A lysine set between two arginines marks a strongly basic loop on the target, a plasmid stabilization protein from Acidobacteriota. That loop, with nearby strands and helices, formed the site for an antibody Fv. All structures and outcomes described here were predicted by computation, and none came from an assay.

Target sequence: MSQTSSPAHTKVAFKILFTEDALIDLEIILDYIRADDPEAAARFGNALLNHIELLATFPHIGAPVKQRKRVRKVLHTPVRIYYRIHEAKQIIEILHFWHTARQEPNF

Starting Fv: VH: EVQLVESGGGLVQPGGSLKLSCAASGFTFSDYEMNWVRQAPGKGLEWVARIDNKNYNYDTYYADSVKDRFTISRDDSKNTAYLQMNNLKTEDTAVYYCARFDDDFEELFEYWGQGTLVTVSS VL: QTVVTQEPSLTVSPGGTVTLTCGSSTGAITKYHDINWVQQKPGQAPRGLIGSRGKRISGTPARFSGSLLGGKAALTLSGVQPEDEAEYYCLLETGAGDVFGGGTKLTVL

Structure prediction before any mutation:
Amino acid sequence: MSQTSSPAHTKVAFKILFTEDALIDLEIILDYIRADDPEAAARFGNALLNHIELLATFPHIGAPVKQRKRVRKVLHTPVRIYYRIHEAKQIIEILHFWHTARQEPNF
Amino acid sequence: EVQLVESGGGLVQPGGSLKLSCAASGFTFSDYEMNWVRQAPGKGLEWVARIDNKNYNYDTYYADSVKDRFTISRDDSKNTAYLQMNNLKTEDTAVYYCARFDDDFEELFEYWGQGTLVTVSS
Amino acid sequence: QTVVTQEPSLTVSPGGTVTLTCGSSTGAITKYHDINWVQQKPGQAPRGLIGSRGKRISGTPARFSGSLLGGKAALTLSGVQPEDEAEYYCLLETGAGDVFGGGTKLTVL
């Protein structure tokens, strides 16, 4: 995957920041997996983080969340990643990791 | 420094049309969404329309009160936003402001123009 | 249709503390809502005070603070000055469009 090809206003990778809620969500998910299979928890966590790095390059790939300005969601089965784009500062703010069987978060 | 300057207001009869302009300077216009907000005489602020930047495919959003009559647009090469107002009604009489609302994560800035008066009267 | 509700008017003495509130017809306002606060003095253009996440916009005096209170957004002025007499609007931003509250006229007596 190309990192950047144009100057100025395009293809600069976004900085990724995690909210406290997102960190709590992630720990709960990983703890659930880790209790049964620590190596599966590590693989899932690494794959999830790789997907988040893709968002840093392609922040608009997720579907909009209509209720909240600049919030998008992307699926990493069985977890949905909710994130907010801060375009001017080039920041992706990870809001939640949410199991798809649950009712959507209250934003 | 940063300036937003509205123009194009005036007197128009009901059913008429008018196009407002918002000339921007002092920031990279193409990186930001732009908004129109209006204020009828003696009344509060009413958000009218928003247009996203290129990265959000210039998507547009409208208040229900103006939907299908007003069109927001922009020309990034001229650092200008526009509001085309068609089928104007007396309740559209207001001072119209353009604004760049806060969208920054760590350092917050918000800019408003001085406003331009639109009067819809027979 | 989302309605954003504010107190129509409030009065406070110079040096006092006052809290303005902003409620949404769609339910409780949470830390994930985009609420902005805007000040307007007579004959002037509006001026942003508090932006996303309850943070002060550049140039906003430290006596202004944004917070959440009982499912509403709140703007608190501590040590109110005579020049704070103005109308204050909250703005709820959504992915589908934005809504201003009706405004609170703050009188400093």
């Amino acid at each position: 995957m190309s990192q950047t090809s144009s100057p100025a206003h395009t293809k600069v990778a976004f900085k990724i920041l995690f909210t406290e809620d997102a960190l709590i969500d992630l720990e709960i998910i990983l703890d659930y997996i880790r209790a049964d299979d620590p190596e599966a928890a590590a693989r899932f966590g690494n794959a999830l983080l790789n997907h988040i790095e893709l968002l840093a390059t392609f922040p608009h790939i997720g579907a909009p969340v209509k209720q909240r300005k600049r919030v998008r969601k992307v699926l990493h089965t069985p977890v949905r990643i909710y994130y907010r784009i801060h375009e001017a500062k080039q920041i992706i703010e990870i809001l939640h990791f949410w199991h798809t069987a649950r009712q959507e978060p209250n934003f | 420094e940063v300036q937003l300057v509205e123009s194009g207001g005036g007197l128009v009869q009901p059913g008429g049309s008018l196009k407002l302009s918002c000339a921007a300077s002092g920031f990279t216009f193409s990186d930001y969404e732009m908004n129109w907000v209006r204020q009828a005489p003696g009344k509060g602020l009413e958000w009218v329309a928003r247009i996203d930047n290129k990265n959000y495919n210039y998507d547009t959003y409208y208040a229900d009160s103006v939907k299908d009559r007003f069109t927001i647009s922009r020309d990034d090469s001229k650092n200008t936003a526009y509001l085309q107002m068609n089928n104007l009604k007396t309740e559209d009489t207001a001072v119209y402001y353009c604004a760049r609302f806060d969208d920054d994560f760590e350092e917050l800035f918000e800019y408003w123009g001085q406003g331009t008066l639109v009067t819809v009267s027979s | 249709q989302t309605v954003v509700t504010q107190e129509p008017s409030l009065t406070v003495s110079p040096g006092g503390t006052v809290t303005l509130t902003c409620g949404s017809s769609t339910g409780a306002i949470t830390k994930y809502h985009d609420i902005n606060w805007v000040q307007q003095k007579p004959g002037q253009a509006p001026r942003g005070l508090i932006g996303s996440r309850g943070k002060r916009i550049s140039g906003t005096p430290a006596r202004f603070s944004g917070s959440l209170l009982g499912g509403k957004a709140a703007l608190t002025l501590s040590g109110v000055q005579p020049e704070d007499e103005a109308e204050y609007y909250c703005l709820l931003e959504t992915g589908a469009g934005d809504v201003f509250g009706g405004g609170t006229k703050l009188t400093v007596l």

Numbering is sequential along each chain. The prefixes H: and L: mark the binder's heavy and light chains, and target residues have no prefix.

In the starting model, H:E33, H:D52 and L:E93 formed salt bridges with the loop at K69 or R70. H:F105 lay against the strand residues L17, H86 and I91, and L:Y32 against H96 and F107. Each round modified the best design so far, the incumbent, and was judged against it.

## Round 1: H:D31 and H:D52

H:D31→G with H:D52→I was predicted to be damaging. H:D31, in CDR-H1, had no stable target contact, whereas H:D52, in CDR-H2, had formed a salt bridge with R70. Isoleucine cannot replace that charge, a plausible cause, but the variant could not be placed reliably and neither substitution was tested alone.

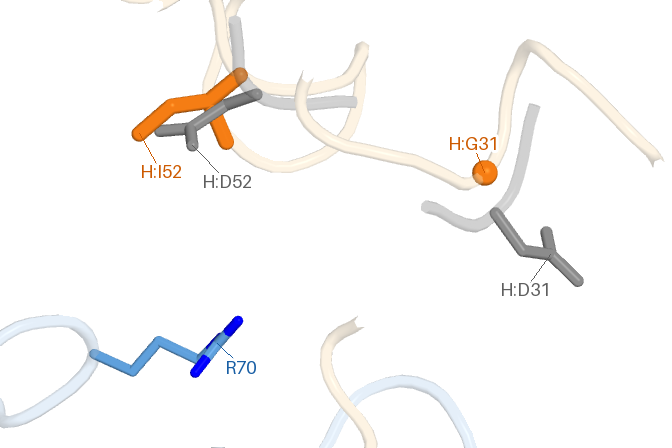
H:D52→I and H:D31→G are shown with R70, with old side chains in gray, new ones in orange and the target in blue. Dashes in these pictures mark polar contacts in a single prediction; the text follows the consensus of the predictions, so the two can differ.

## Round 2: L:H33

L:H33→V, in CDR-L1, was predicted to be tolerated. Valine kept the histidine's packing against R68 but gave up its hydrogen bond, which suggested that the bond contributed little. With no clear gain, the starting design stayed.

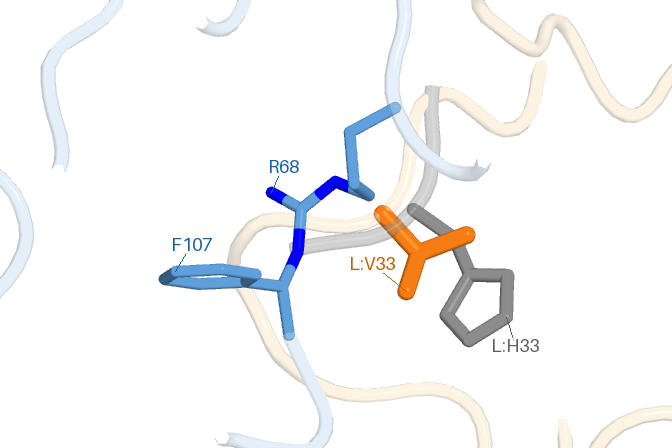
L:H33→V is shown with R68 and F107.

## Round 3: H:Y56 and L:Y32

The predicted effect of H:Y56→F with L:Y32→E was neutral. In CDR-H2, phenylalanine still touched H60 and R70, exchanging E87 for R72 and I85. In CDR-L1, glutamate lost the tyrosine's hydrogen bonds to D21 and H96 and brought a like charge near D21, but formed a salt bridge with R68. Elsewhere, the bridge from H:D52 to R70 disappeared. Gains and losses may have cancelled, and neither substitution was kept.

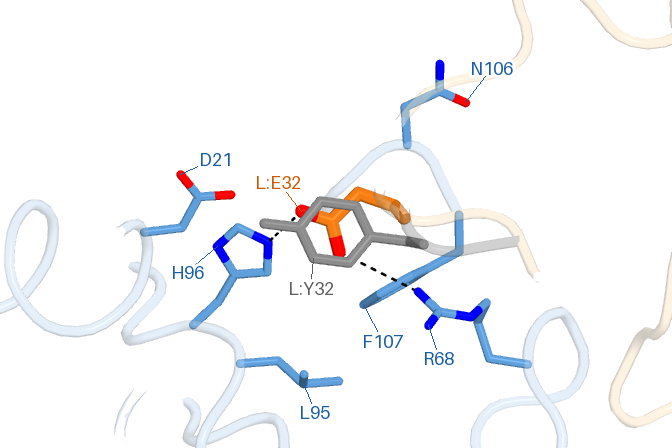
L:Y32→E is shown among D21, R68, H96 and F107.

## Round 4: H:D103 and L:T94

Together, H:D103→Y and L:T94→Y had a negative predicted effect. The original residues, in CDR-H3 and CDR-L3, had only grazed the target, the first at R70 and H86 and the second along Q67 to K69. Those faint contacts did not explain the decline, and the variant gave no dependable structure.

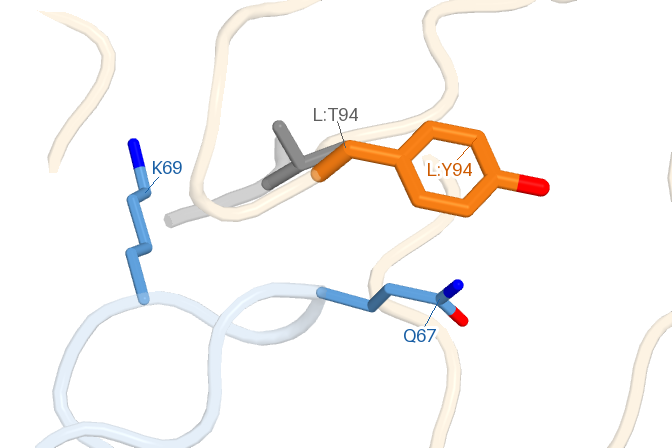
L:T94→Y is shown beside Q67 and K69.

## Round 5: H:R50 and L:R53

H:R50→H with L:R53→H was predicted to be damaging. Each arginine had stood near a positive charge, H:R50 of CDR-H2 by K69 and L:R53 of CDR-L2 by R84. However, the first also packed against K69 and the second paired with target E93. Losing these contacts may have outweighed any relief from repulsion, although the variant's placement was uncertain.

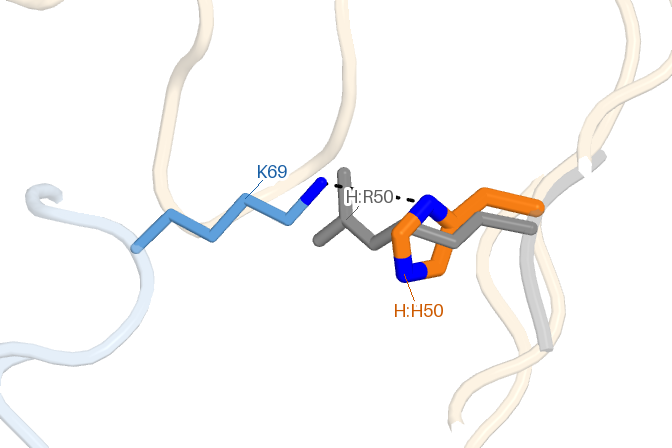
H:R50→H is shown beside K69.

## Round 6: H:R50 and L:G95

For H:R50→Y with L:G95→V, the predicted effect was negative. The arginine had rested against K69, and the CDR-L3 glycine had made a backbone hydrogen bond with K66. A rigid ring or a branched side chain might fit this loop poorly, but no reliable complex emerged to show it.

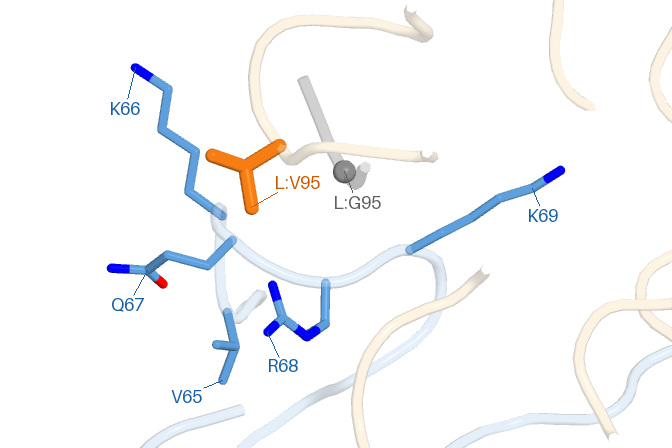
L:G95→V is shown along V65 to K69, with the variant superimposed on the earlier design's pose.

## Round 7: H:N55 and L:K31

Combining H:N55→R with L:K31→Y was predicted to be damaging. H:N55, in CDR-H2, had hydrogen-bonded to E87, and L:K31, in CDR-L1, had made a salt bridge with D21. Tyrosine cannot supply that charge, and the model was too uncertain to show whether arginine paired with E87. The starting design remained the incumbent.

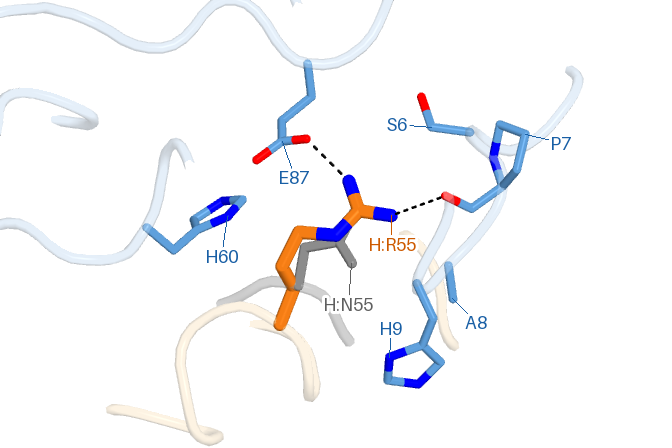
H:N55→R is shown with E87, H60 and S6 to H9.

## Round 8: H:N55

H:N55→Y had a large positive predicted effect and gave a new incumbent. Tyrosine surrendered the hydrogen bond to E87 but still packed against it. Elsewhere, H:D31 reached A88 and H:E106 reached L17, while H:Y56 left H60, H:F105 left H86, and L:K31 traded its D21 bridge for packing. The gain belonged to this one substitution, perhaps because a broad ring seated the Fv better against the helix bearing E87.

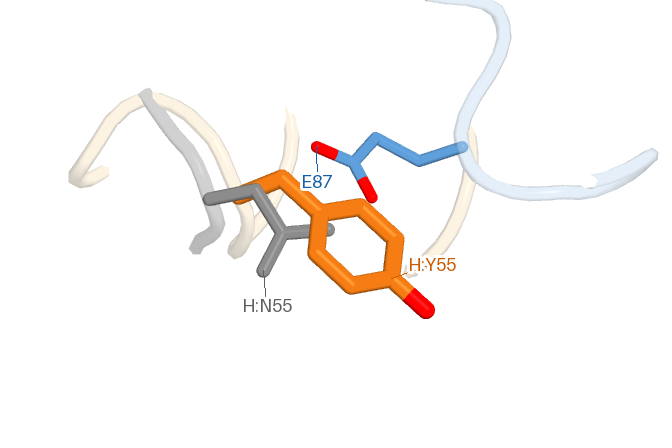
H:N55→Y is shown beside E87, with the old binder superimposed on the new pose.

## Round 9: H:E106 and L:D34

H:E106→V with L:D34→Q was predicted to be severely damaging. The CDR-H3 glutamate had formed a salt bridge with K15, and the CDR-L1 aspartate with R68 and R84. Valine instead touched K89, while glutamine packed against K69 and R84 and hydrogen-bonded to the K69 backbone. Neutral contacts apparently made poor replacements for charge pairs on so basic a surface.

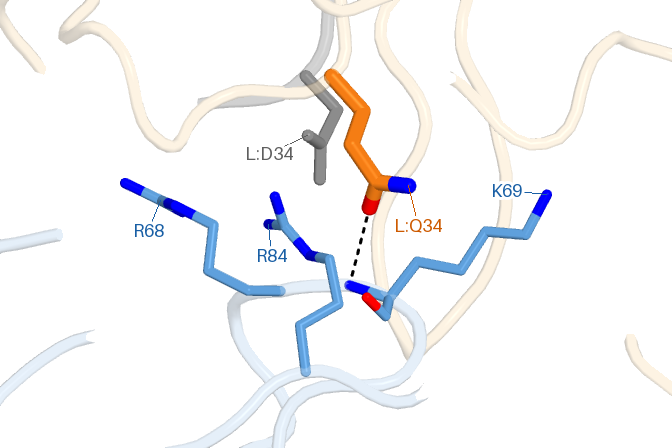
L:D34→Q is shown with R68, K69 and R84, with the old binder superimposed on the new pose.

## Round 10: H:R50 and H:D104

The predicted effect of H:R50→Q with H:D104→T was negative. Glutamine replaced the like-charge contact at K69 with a hydrogen bond, but threonine, in CDR-H3, lost the aspartate's packing against K89 and merely brushed H86. Salt bridges from H:E106 to K15 and from L:E93 to K69 also vanished, possibly outweighing any local benefit.

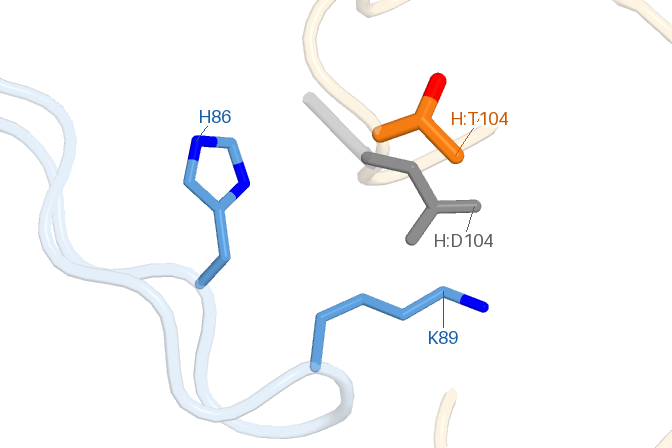
H:D104→T is shown with H86 and K89.

## Round 11: H:R50

On its own, H:R50→I was predicted to be highly damaging. The arginine had packed against K69 despite their shared charge, and the variant had no trustworthy binding arrangement. Every replacement at this position had accompanied a decline, so arginine may have helped shape the binding surface. Its target contacts alone did not explain its importance.

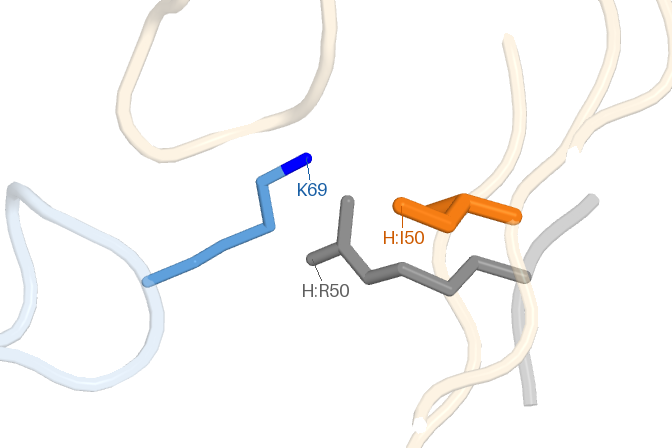
H:R50→I is shown beside K69.

## Round 12: H:D104 and L:K31

A strongly negative predicted effect followed from H:D104→N with L:K31→Y. Asparagine lost the contact with K89. Tyrosine lay against D21 and H96 but forfeited the salt bridge that lysine made with D25 in the incumbent. H:E106 also parted from K15 and L17. Lost charge pairing was a likely cause, though it could not be assigned to either substitution.

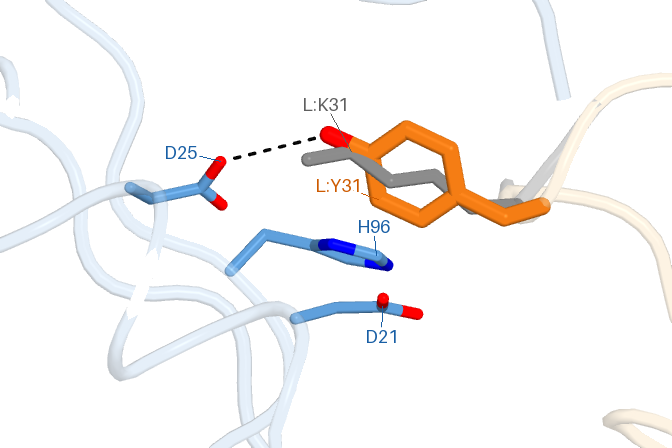
L:K31→Y is shown with D21, D25 and H96.

## Round 13: L:K31 and L:Y32

L:K31→R with L:Y32→F was predicted to be advantageous, and both were carried forward. Arginine preserved the D21 packing and D25 bridge and added a hydrogen bond to H96. Phenylalanine kept the tyrosine's backbone hydrogen bond to R68 and its contacts with target H96, W98, P105 and F107. The hydroxyl thus seemed dispensable in this largely aromatic patch, and arginine's longer reach may have helped, but only the pair was tested.

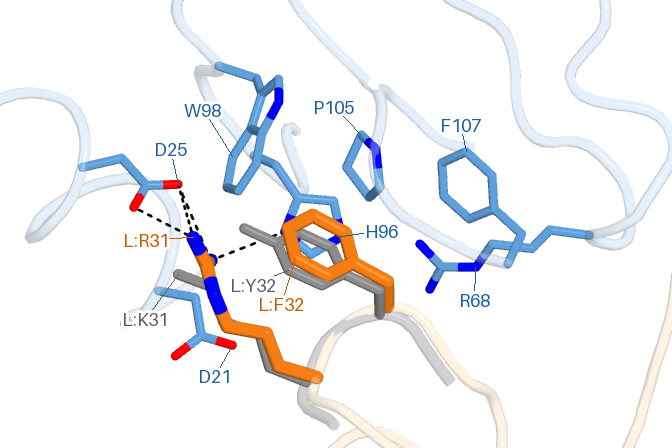
L:K31→R and L:Y32→F are shown with D21, D25, H96, W98 and F107.

## Round 14: H:F105 and L:G95

The predicted effect of H:F105→P with L:G95→K was positive, and this variant became the incumbent. The CDR-H3 phenylalanine had touched target L17 and E93, and proline reached H86 and I91 as well. Lysine packed against Q67, where glycine had by then made a backbone hydrogen bond. K69 meanwhile moved away from H:E33 and the like charge of H:R50 to pair with H:D52 and H:D59. Either the packing or this exchange of partners could have contributed.

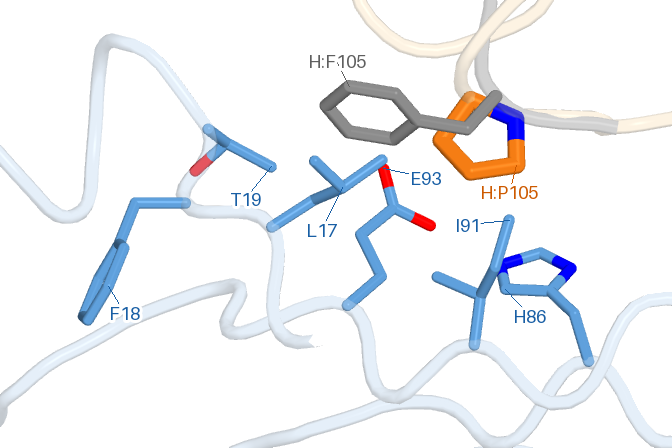
H:F105→P is shown with target L17, H86, I91 and E93.

## Round 15: H:P105 and L:K95

H:P105→F with L:K95→R was predicted to be very damaging and was discarded. Phenylalanine touched the same residues as proline, while arginine spread over K66, R68 and K69 and made a backbone hydrogen bond with Q67. K69 returned to H:E33 and H:R50, and both H:D52 and H:D59 lost their salt bridges. Charge pairing around the loop therefore seemed to matter more than added contact.

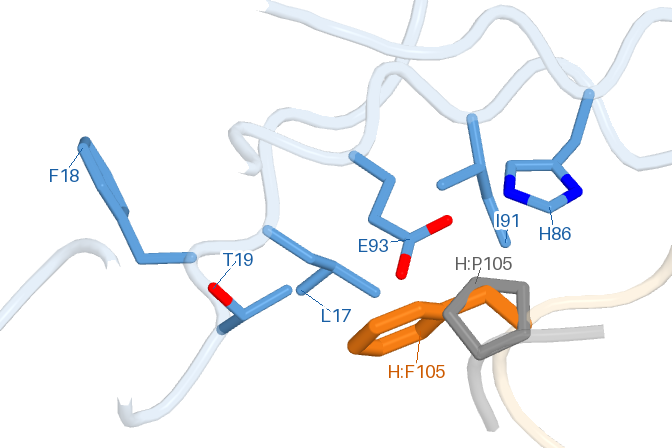
H:P105→F is shown with target L17, H86, I91 and E93.

## The final design

The best design came from round 14 and was predicted to bind far better than the start. It carried H:N55→Y, H:F105→P, L:K31→R, L:Y32→F and L:G95→K.

Final Fv: VH: EVQLVESGGGLVQPGGSLKLSCAASGFTFSDYEMNWVRQAPGKGLEWVARIDNKYYNYDTYYADSVKDRFTISRDDSKNTAYLQMNNLKTEDTAVYYCARFDDDPEELFEYWGQGTLVTVSS VL: QTVVTQEPSLTVSPGGTVTLTCGSSTGAITRFHDINWVQQKPGQAPRGLIGSRGKRISGTPARFSGSLLGGKAALTLSGVQPEDEAEYYCLLETKAGDVFGGGTKLTVL

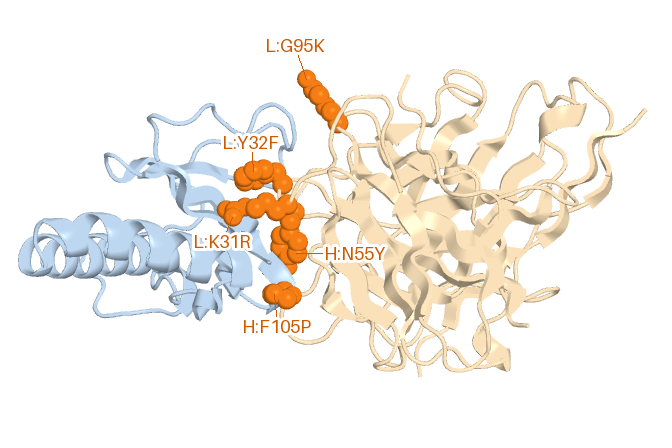
The final complex is shown with the target in pale blue, the binder in pale orange and side chains that differ from the start as orange spheres.

The predictions favored acidic side chains facing the target's basic ones: H:E33, H:D52 and H:D59 around K69 and R70, L:D34 and L:E93 at R68, and H:D103, H:D104 and H:E106 at R84, K89 and K15 respectively. Opposite the acidic D21 and D25, they favored a long cation, L:R31.

For packing, they favored H:Y55 against E87, the only gain traced to a single substitution. The aromatic L:F32 by W98 and F107, the compact H:P105 by L17 and I91, and L:K95 by Q67 were each supported as part of a pair. The changes to avoid, on these predictions, were neutralizing the interface acids, putting tyrosine in place of the cation facing D25, and replacing H:R50 merely because it stood near a like charge.